# Mutating a minibinder against a DUF1310 family protein

Target, a DUF1310 family protein from Lactococcus piscium (possibly one domain of it): MNRQALNDEMVAVVKSDEAHKIVEHEVKSLDEEAFTPEGVIKSYEINYKSIKYNPMGSIMFDVIINRDSNLVVSCSLNKRSGILSSGGVVLSENLVGLTERKGG

Starting binder, 73 residues: MRYLRFDRRGKKSLLPDVEDFYQDGRYIYIILKDKVIVADLESDDHAAYEKDENGNPTDKEVPVDEDAFIPLN

A model of the two together, with the target as the first chain:
Amino acid sequence: MNRQALNDEMVAVVKSDEAHKIVEHEVKSLDEEAFTPEGVIKSYEINYKSIKYNPMGSIMFDVIINRDSNLVVSCSLNKRSGILSSGGVVLSENLVGLTERKGG
Amino acid sequence: MRYLRFDRRGKKSLLPDVEDFYQDGRYIYIILKDKVIVADLESDDHAAYEKDENGNPTDKEVPVDEDAFIPLN
Repeated sequence: MNRQALNDEMVAVVKSDEAHKIVEHEVKSLDEEAFTPEGVIKSYEINYKSIKYNPMGSIMFDVIINRDSNLVVSCSLNKRSGILSSGGVVLSENLVGLTERKGG
Repeated sequence: MRYLRFDRRGKKSLLPDVEDFYQDGRYIYIILKDKVIVADLESDDHAAYEKDENGNPTDKEVPVDEDAFIPLN
């Protein structure tokens, strides 16, 4: 498989309805009031240029929060038995500060 | 520093200083600088292992720093 064909397949998966539903659920788990005036998360955008293949077979990509490059959710999608899933996300430090604040 | 946020049976946790992670069935493999934590998503069990030169877990078990896991609601 050449690199262009692999990239096209990964982009198709990340653009799918299933992937977008997973991303929305992850974002709302960070902020249940996301996309409302009361929430701290106002928007998200998938960075399709960040898509990469993990050697264990997962598709990884970054989601930019509030159009701020310092607020990043890094997603990993796994396909098992035809089902796309995510077991967690990696958060940038500034995003943790925005959503998981412990005081201060 | 980056944080892994993950959920086991409704128990949400935040783990600091994570380089990457993978899921394979019921297990999540959490890649840290010098070790890999293998956590069972269907129980409370987890263990850590040294990494080899390729970044893969070996069969040499090492301690897990339980205080590093930050519980969330």

The target site combined strand residues, including N54, S58, M60, S76, N78 and V89 to L91, with the helical residues S29, L30, E93 and V96 and the loop residues M56 and G87. The binder's first strand paired with target V89 and L91 through the backbone, while its third strand reached from V90 across to M56.

All structures and binding outcomes here were computed, with no measured affinities behind them. Each mutant was compared with the parent sequence, meaning the best design at that point.

## L14V

L14V was predicted to bind worse. L14, on the binder's second strand, only grazed target L91 and V96, yet the valine mutant could not be placed with confidence. Such light contact did not explain the loss, so leucine may have supported the binder's own structure.

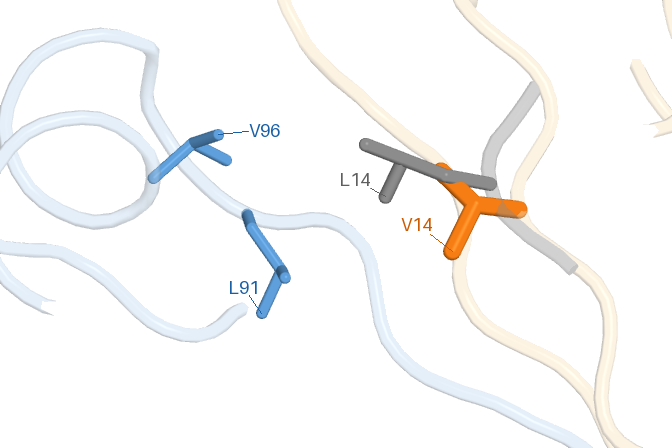
L14V near target L91 and V96, with the old side chain in gray, the new one in orange and target residues in blue. Each close-up shows one of several predicted models, with close polar atoms joined by dashes; the text follows the consensus of the predictions, so the two can differ.

## R5Q

R5Q was predicted to be neutral and was not kept. On the first strand, arginine had hydrogen-bonded to the backbone of target S29, packed against L30 and L91, and formed a salt bridge with E100. Glutamine retained the L91 contact and backbone pairing with V89, and bonded to S29. The salt bridge appeared dispensable.

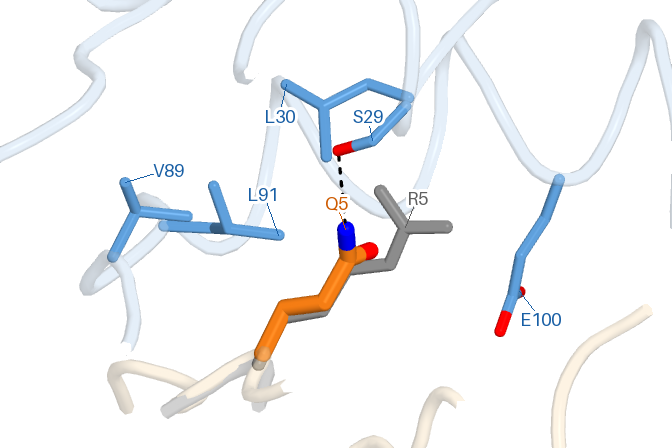
R5Q with target S29, L30, V89, L91 and E100.

## Q23L

Q23L ranked about level with the parent sequence, which stayed in place. Glutamine on the third strand had hydrogen-bonded to the backbone of target G87. Leucine instead lay against G87 and N78, apparently an even exchange of polar contact for packing.

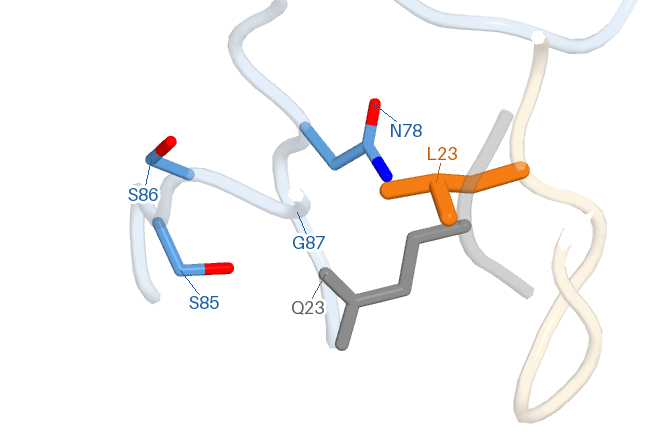
Q23L beside target N78 and G87.

## P71T

P71T was expected neither to help nor to hurt, and proline stayed. Neither residue made lasting contact with the target from this binder loop.

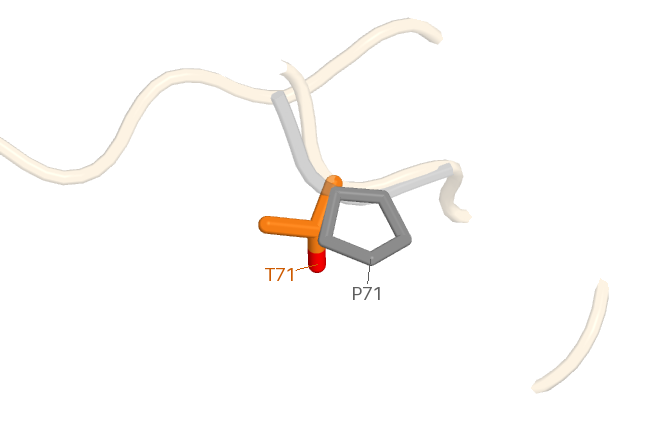
P71T, with no target residue close enough to draw.

## R9L

The predicted effect of R9L was neutral, and it was set aside. This loop position had no stable target contact before or after, which probably explained why losing a charge mattered so little.

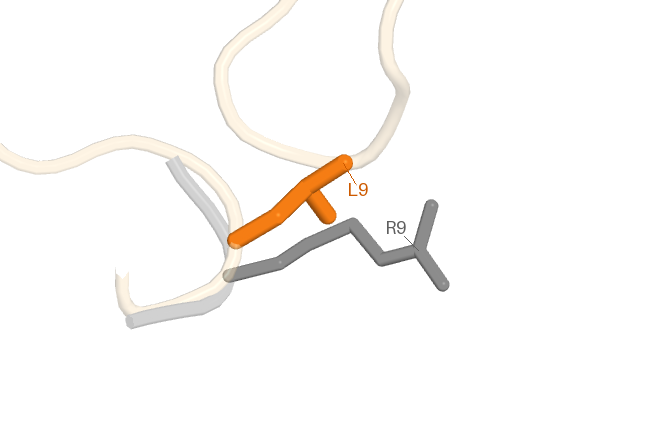
R9L, with no target residue within drawing range.

## L14A

L14A was expected to hurt binding. Alanine removed most of the side chain that had brushed target L91 and V96, and no reliable pose emerged. Together with L14V, this suggested that the position needed leucine's length.

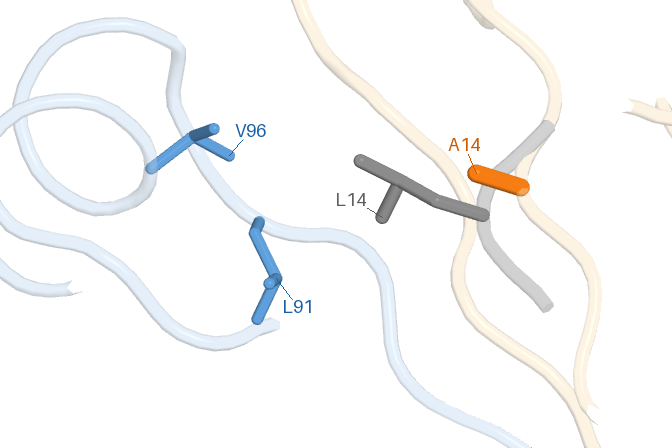
L14A near target L91 and V96.

## Y3L

Y3L ranked worse. On the first strand, tyrosine had paired its backbone with target L91 and rested against E93 and V96. The leucine mutant's placement was uncertain, so its contacts could not be read, but a hydrophobic side chain alone seemed insufficient.

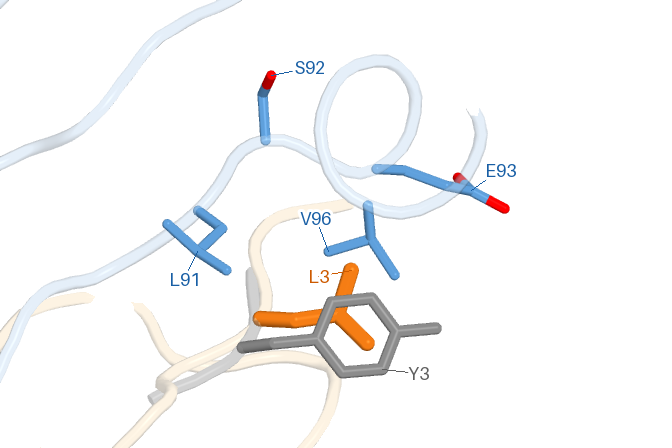
Y3L with target L91, E93 and V96.

## Q23N

Q23N was predicted to bind better and became the parent sequence. The side-chain hydrogen bond to target G87 gave way to packing, and the backbone at position 23 now bonded to target S58 and N78. Asparagine is one methylene shorter than glutamine, which may have let the main chain settle against these polar groups.

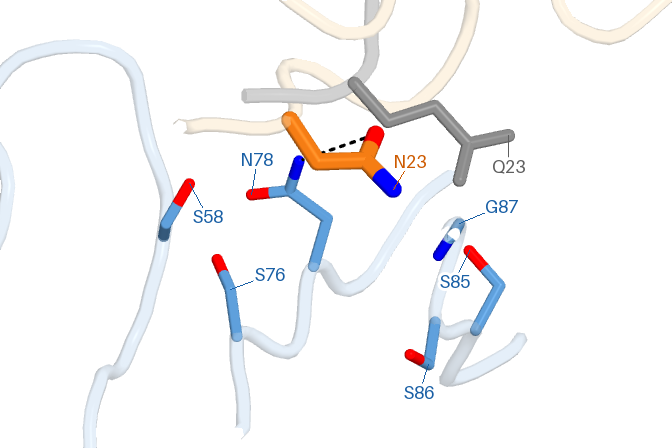
Q23N among target S58, N78 and G87.

## R5Y

On the Q23N parent sequence, R5Y was predicted to be deleterious and was dropped. Tyrosine preserved the bond to the backbone of target S29, the V89 pairing and the packing on L30 and L91. It added packing on S29 and V89 but lost arginine's other hydrogen bond to S29. These contacts gave no clear reason for the decline.

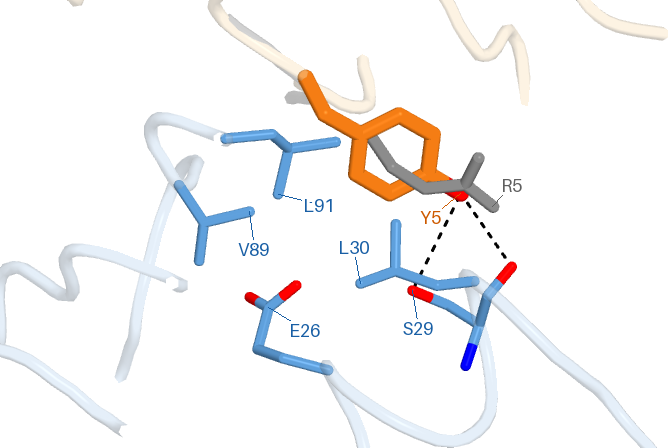
R5Y with target S29, L30, V89 and L91.

## F21L

F21L was expected to help and was carried forward alongside Q23N. On the third strand, leucine covered the same target residues as phenylalanine (S76, G88, V89 and V90) and added a hydrogen bond from its backbone to S76. Binder Y22 also reached target M60, N23 bonded to the backbone of S76, and L14 packed on V96, although R5 lost touch with L91. The smaller side chain may have seated the strand more closely.

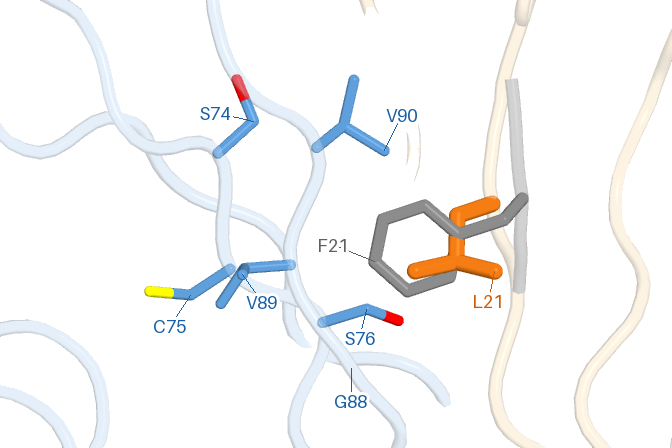
F21L against target S76, G88, V89 and V90.

## Y3I

Y3I ranked far worse. Isoleucine kept the pairing with target L91 and the contact with V96 but no longer packed on E93. Binder M1 also lost its backbone bond to E93, suggesting that tyrosine helped hold the end of the strand against the target.

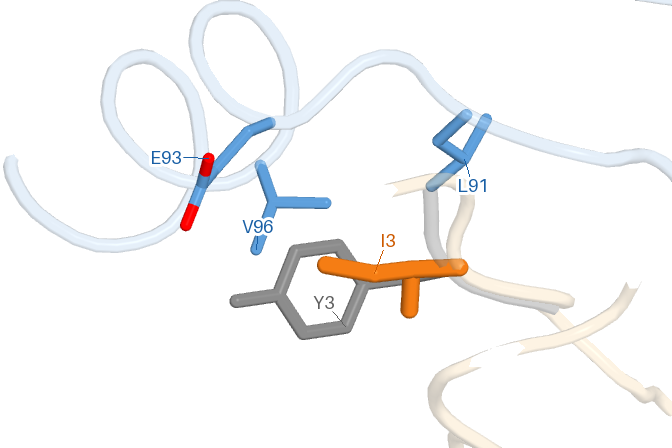
Y3I with target L91, E93 and V96.

## R5V

The predicted effect of R5V was strongly negative. Valine still paired with target V89 and packed on V89 and L91, but it lacked arginine's contacts with S29 and L30. Binder Y22 also lost target M60. A short, nonpolar side chain probably could not bridge from the strand to the target helix.

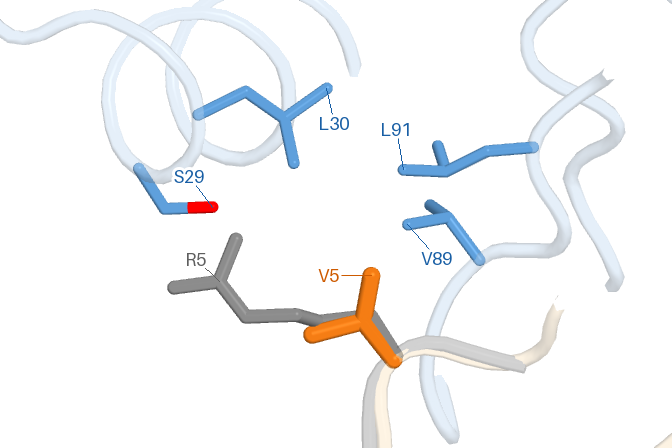
R5V with target S29, L30, V89 and L91.

## Y3H

Y3H was predicted to bind much worse. Like isoleucine, histidine retained target L91 and V96 while losing E93, and binder N23 lost its bond to target S58. The smaller, more polar ring apparently could not replace tyrosine's broad surface.

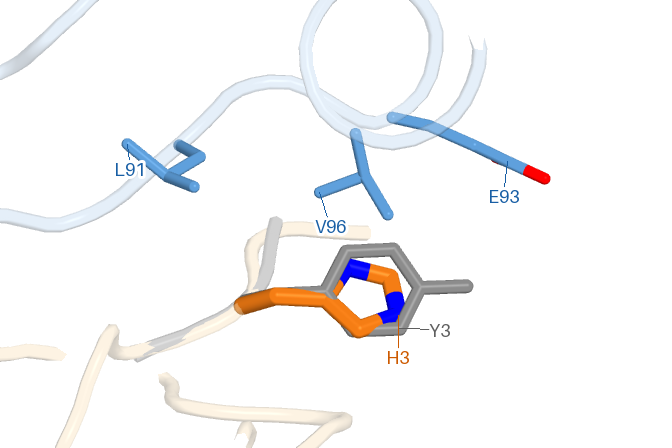
Y3H with target L91, E93 and V96.

## R5Y with L21 and N23

With F21L now present, R5Y was predicted to be beneficial and joined the parent sequence. Tyrosine kept arginine's contacts, added another hydrogen bond to target S29, and packed on S29, V89 and L91. Binder K12 also bonded to the backbone of S29, while L21 lost its packing on target S76.

The earlier R5Y mutant had differed only at position 21. Arginine made fewer contacts in the newer parent sequence, so there may have been less to lose by replacing it.

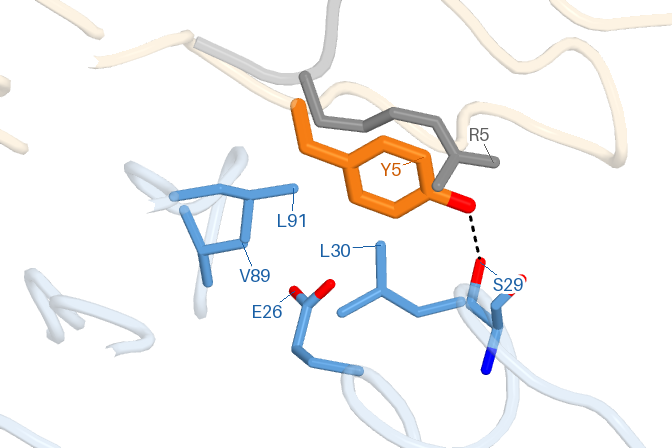
R5Y beside target E26, S29, L30, V89 and L91.

## N23E

N23E was expected to hurt considerably. Glutamate still packed on target S76 and N78, but a bond to the backbone of G87 replaced asparagine's hydrogen bonds with S58, N78, S76 and S85. Binder L21 also lost its bond to S76. Glutamate's contact resembled that of the equally long glutamine, suggesting that length was a problem, perhaps compounded by charge.

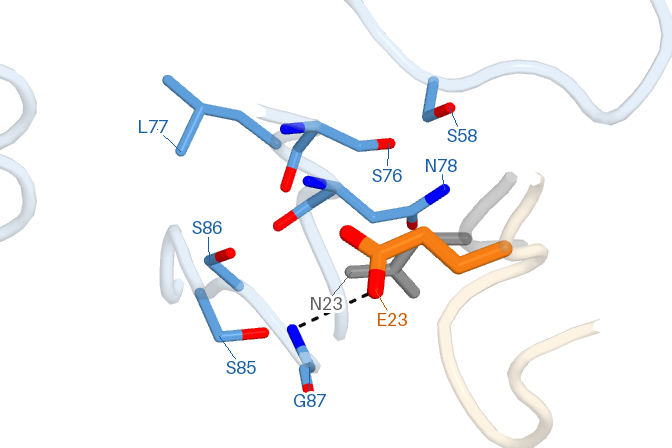
N23E among target S58, S76, N78, S85 and G87.

## Y5Q

Y5Q was predicted to be strongly deleterious. Glutamine kept a hydrogen bond to target S29 and the V89 pairing, but lost the bond to the S29 backbone and all of tyrosine's packing. It had matched arginine in the starting design, where it still touched target L91. Here it was compared with a ring that seemed to contribute much more.

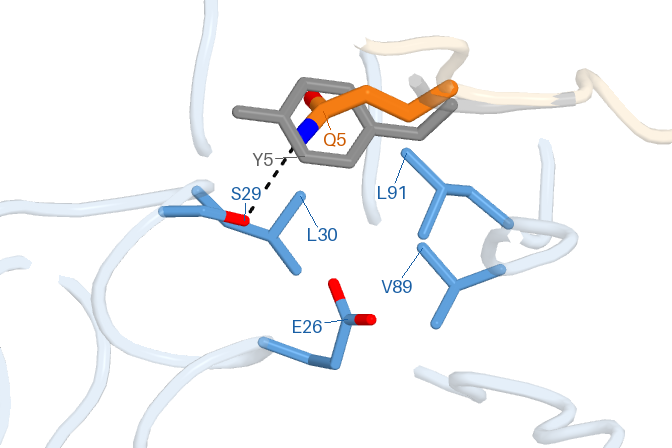
Y5Q with target S29, L30, V89 and L91.

## Y22E

Y22E ranked much worse and yielded no trustworthy pose. Tyrosine on the third strand had packed against target N54, M56 and M60. Methionines favor aromatic and other nonpolar partners, so a carboxylate was probably a poor match for this patch.

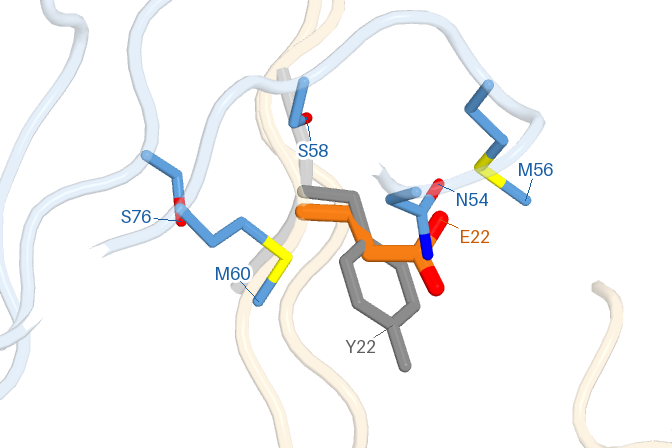
Y22E, laid onto the earlier design's pose, with target N54, M56 and M60.

## Y29V

Y29V had a large negative predicted effect. Tyrosine on the binder's fourth strand had touched target M56, whereas valine met N54 and M60 in a shifted pose. Binder D20 gained a salt bridge with target K52, but Y5 lost its hold on target S29. The ring may therefore have helped set the orientation of the whole binder.

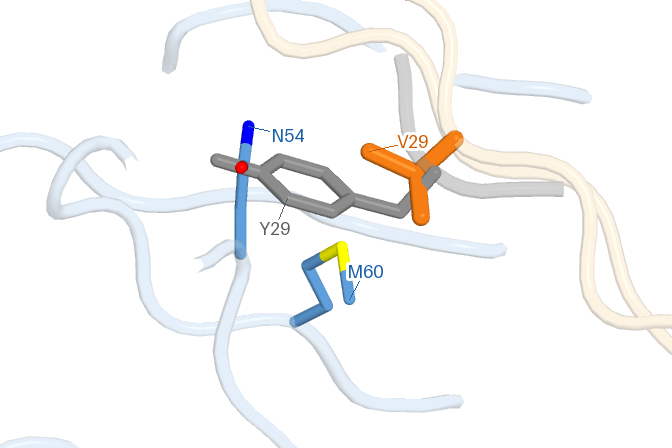
Y29V with target N54 and M60, the old binder laid onto the new pose.

## L21N

L21N was predicted to bind far worse. Leucine had packed on target G88, V89 and V90, and with asparagine the model found no dependable arrangement. The two are similar in size, so placing a polar amide on this nonpolar surface was the likely cause.

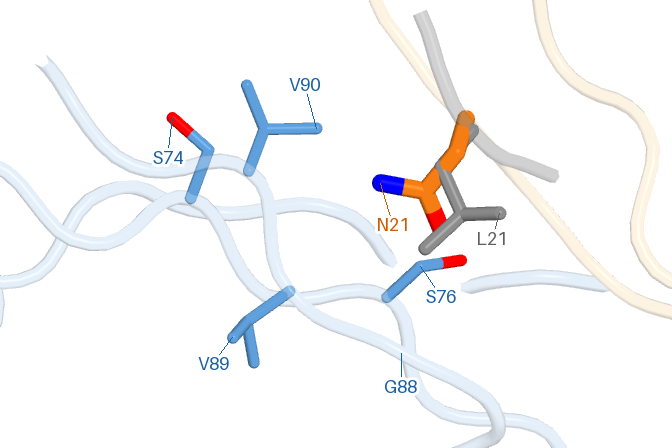
L21N with target S76, G88, V89 and V90.

## The resulting design

The best design carried R5Y, F21L and Q23N. It was predicted to bind far better than the start, with a confidently modelled interface.

Final binder: MRYLYFDRRGKKSLLPDVEDLYNDGRYIYIILKDKVIVADLESDDHAAYEKDENGNPTDKEVPVDEDAFIPLN

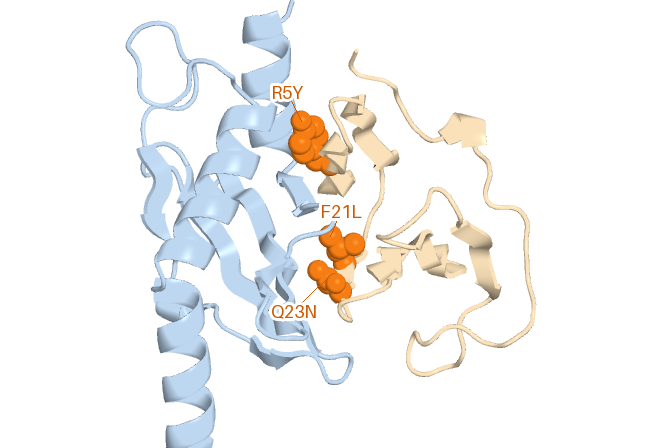
The final complex, with the target in pale blue, the binder in pale orange and the side chains changed from the start as orange spheres.

## What the predictions favored

The predictions favored a first strand paired with the backbone of target V89, L91 and E93. Binder position 3 did best as tyrosine, covering target E93 and V96, while leucine, isoleucine and histidine all fell short. Position 5 favored a side chain able both to pack and to hydrogen-bond to target S29. Tyrosine did this best, but ranked above arginine only once L21 was present.

On the third strand, position 21 favored a nonpolar residue against target G88 to V90, with leucine ahead of phenylalanine. Position 23 favored the short, neutral asparagine among target S58, S76, N78 and S85. Tyrosines at binder positions 22 and 29 suited the patch around target M56, and L14 was worth keeping despite its light contact.

The changes to avoid were glutamate at 22 or 23, asparagine at 21, and smaller side chains at 3, 14 or 29 or in place of Y5. The mutations tried at loop positions 9 and 71, away from the target, made no appreciable predicted difference.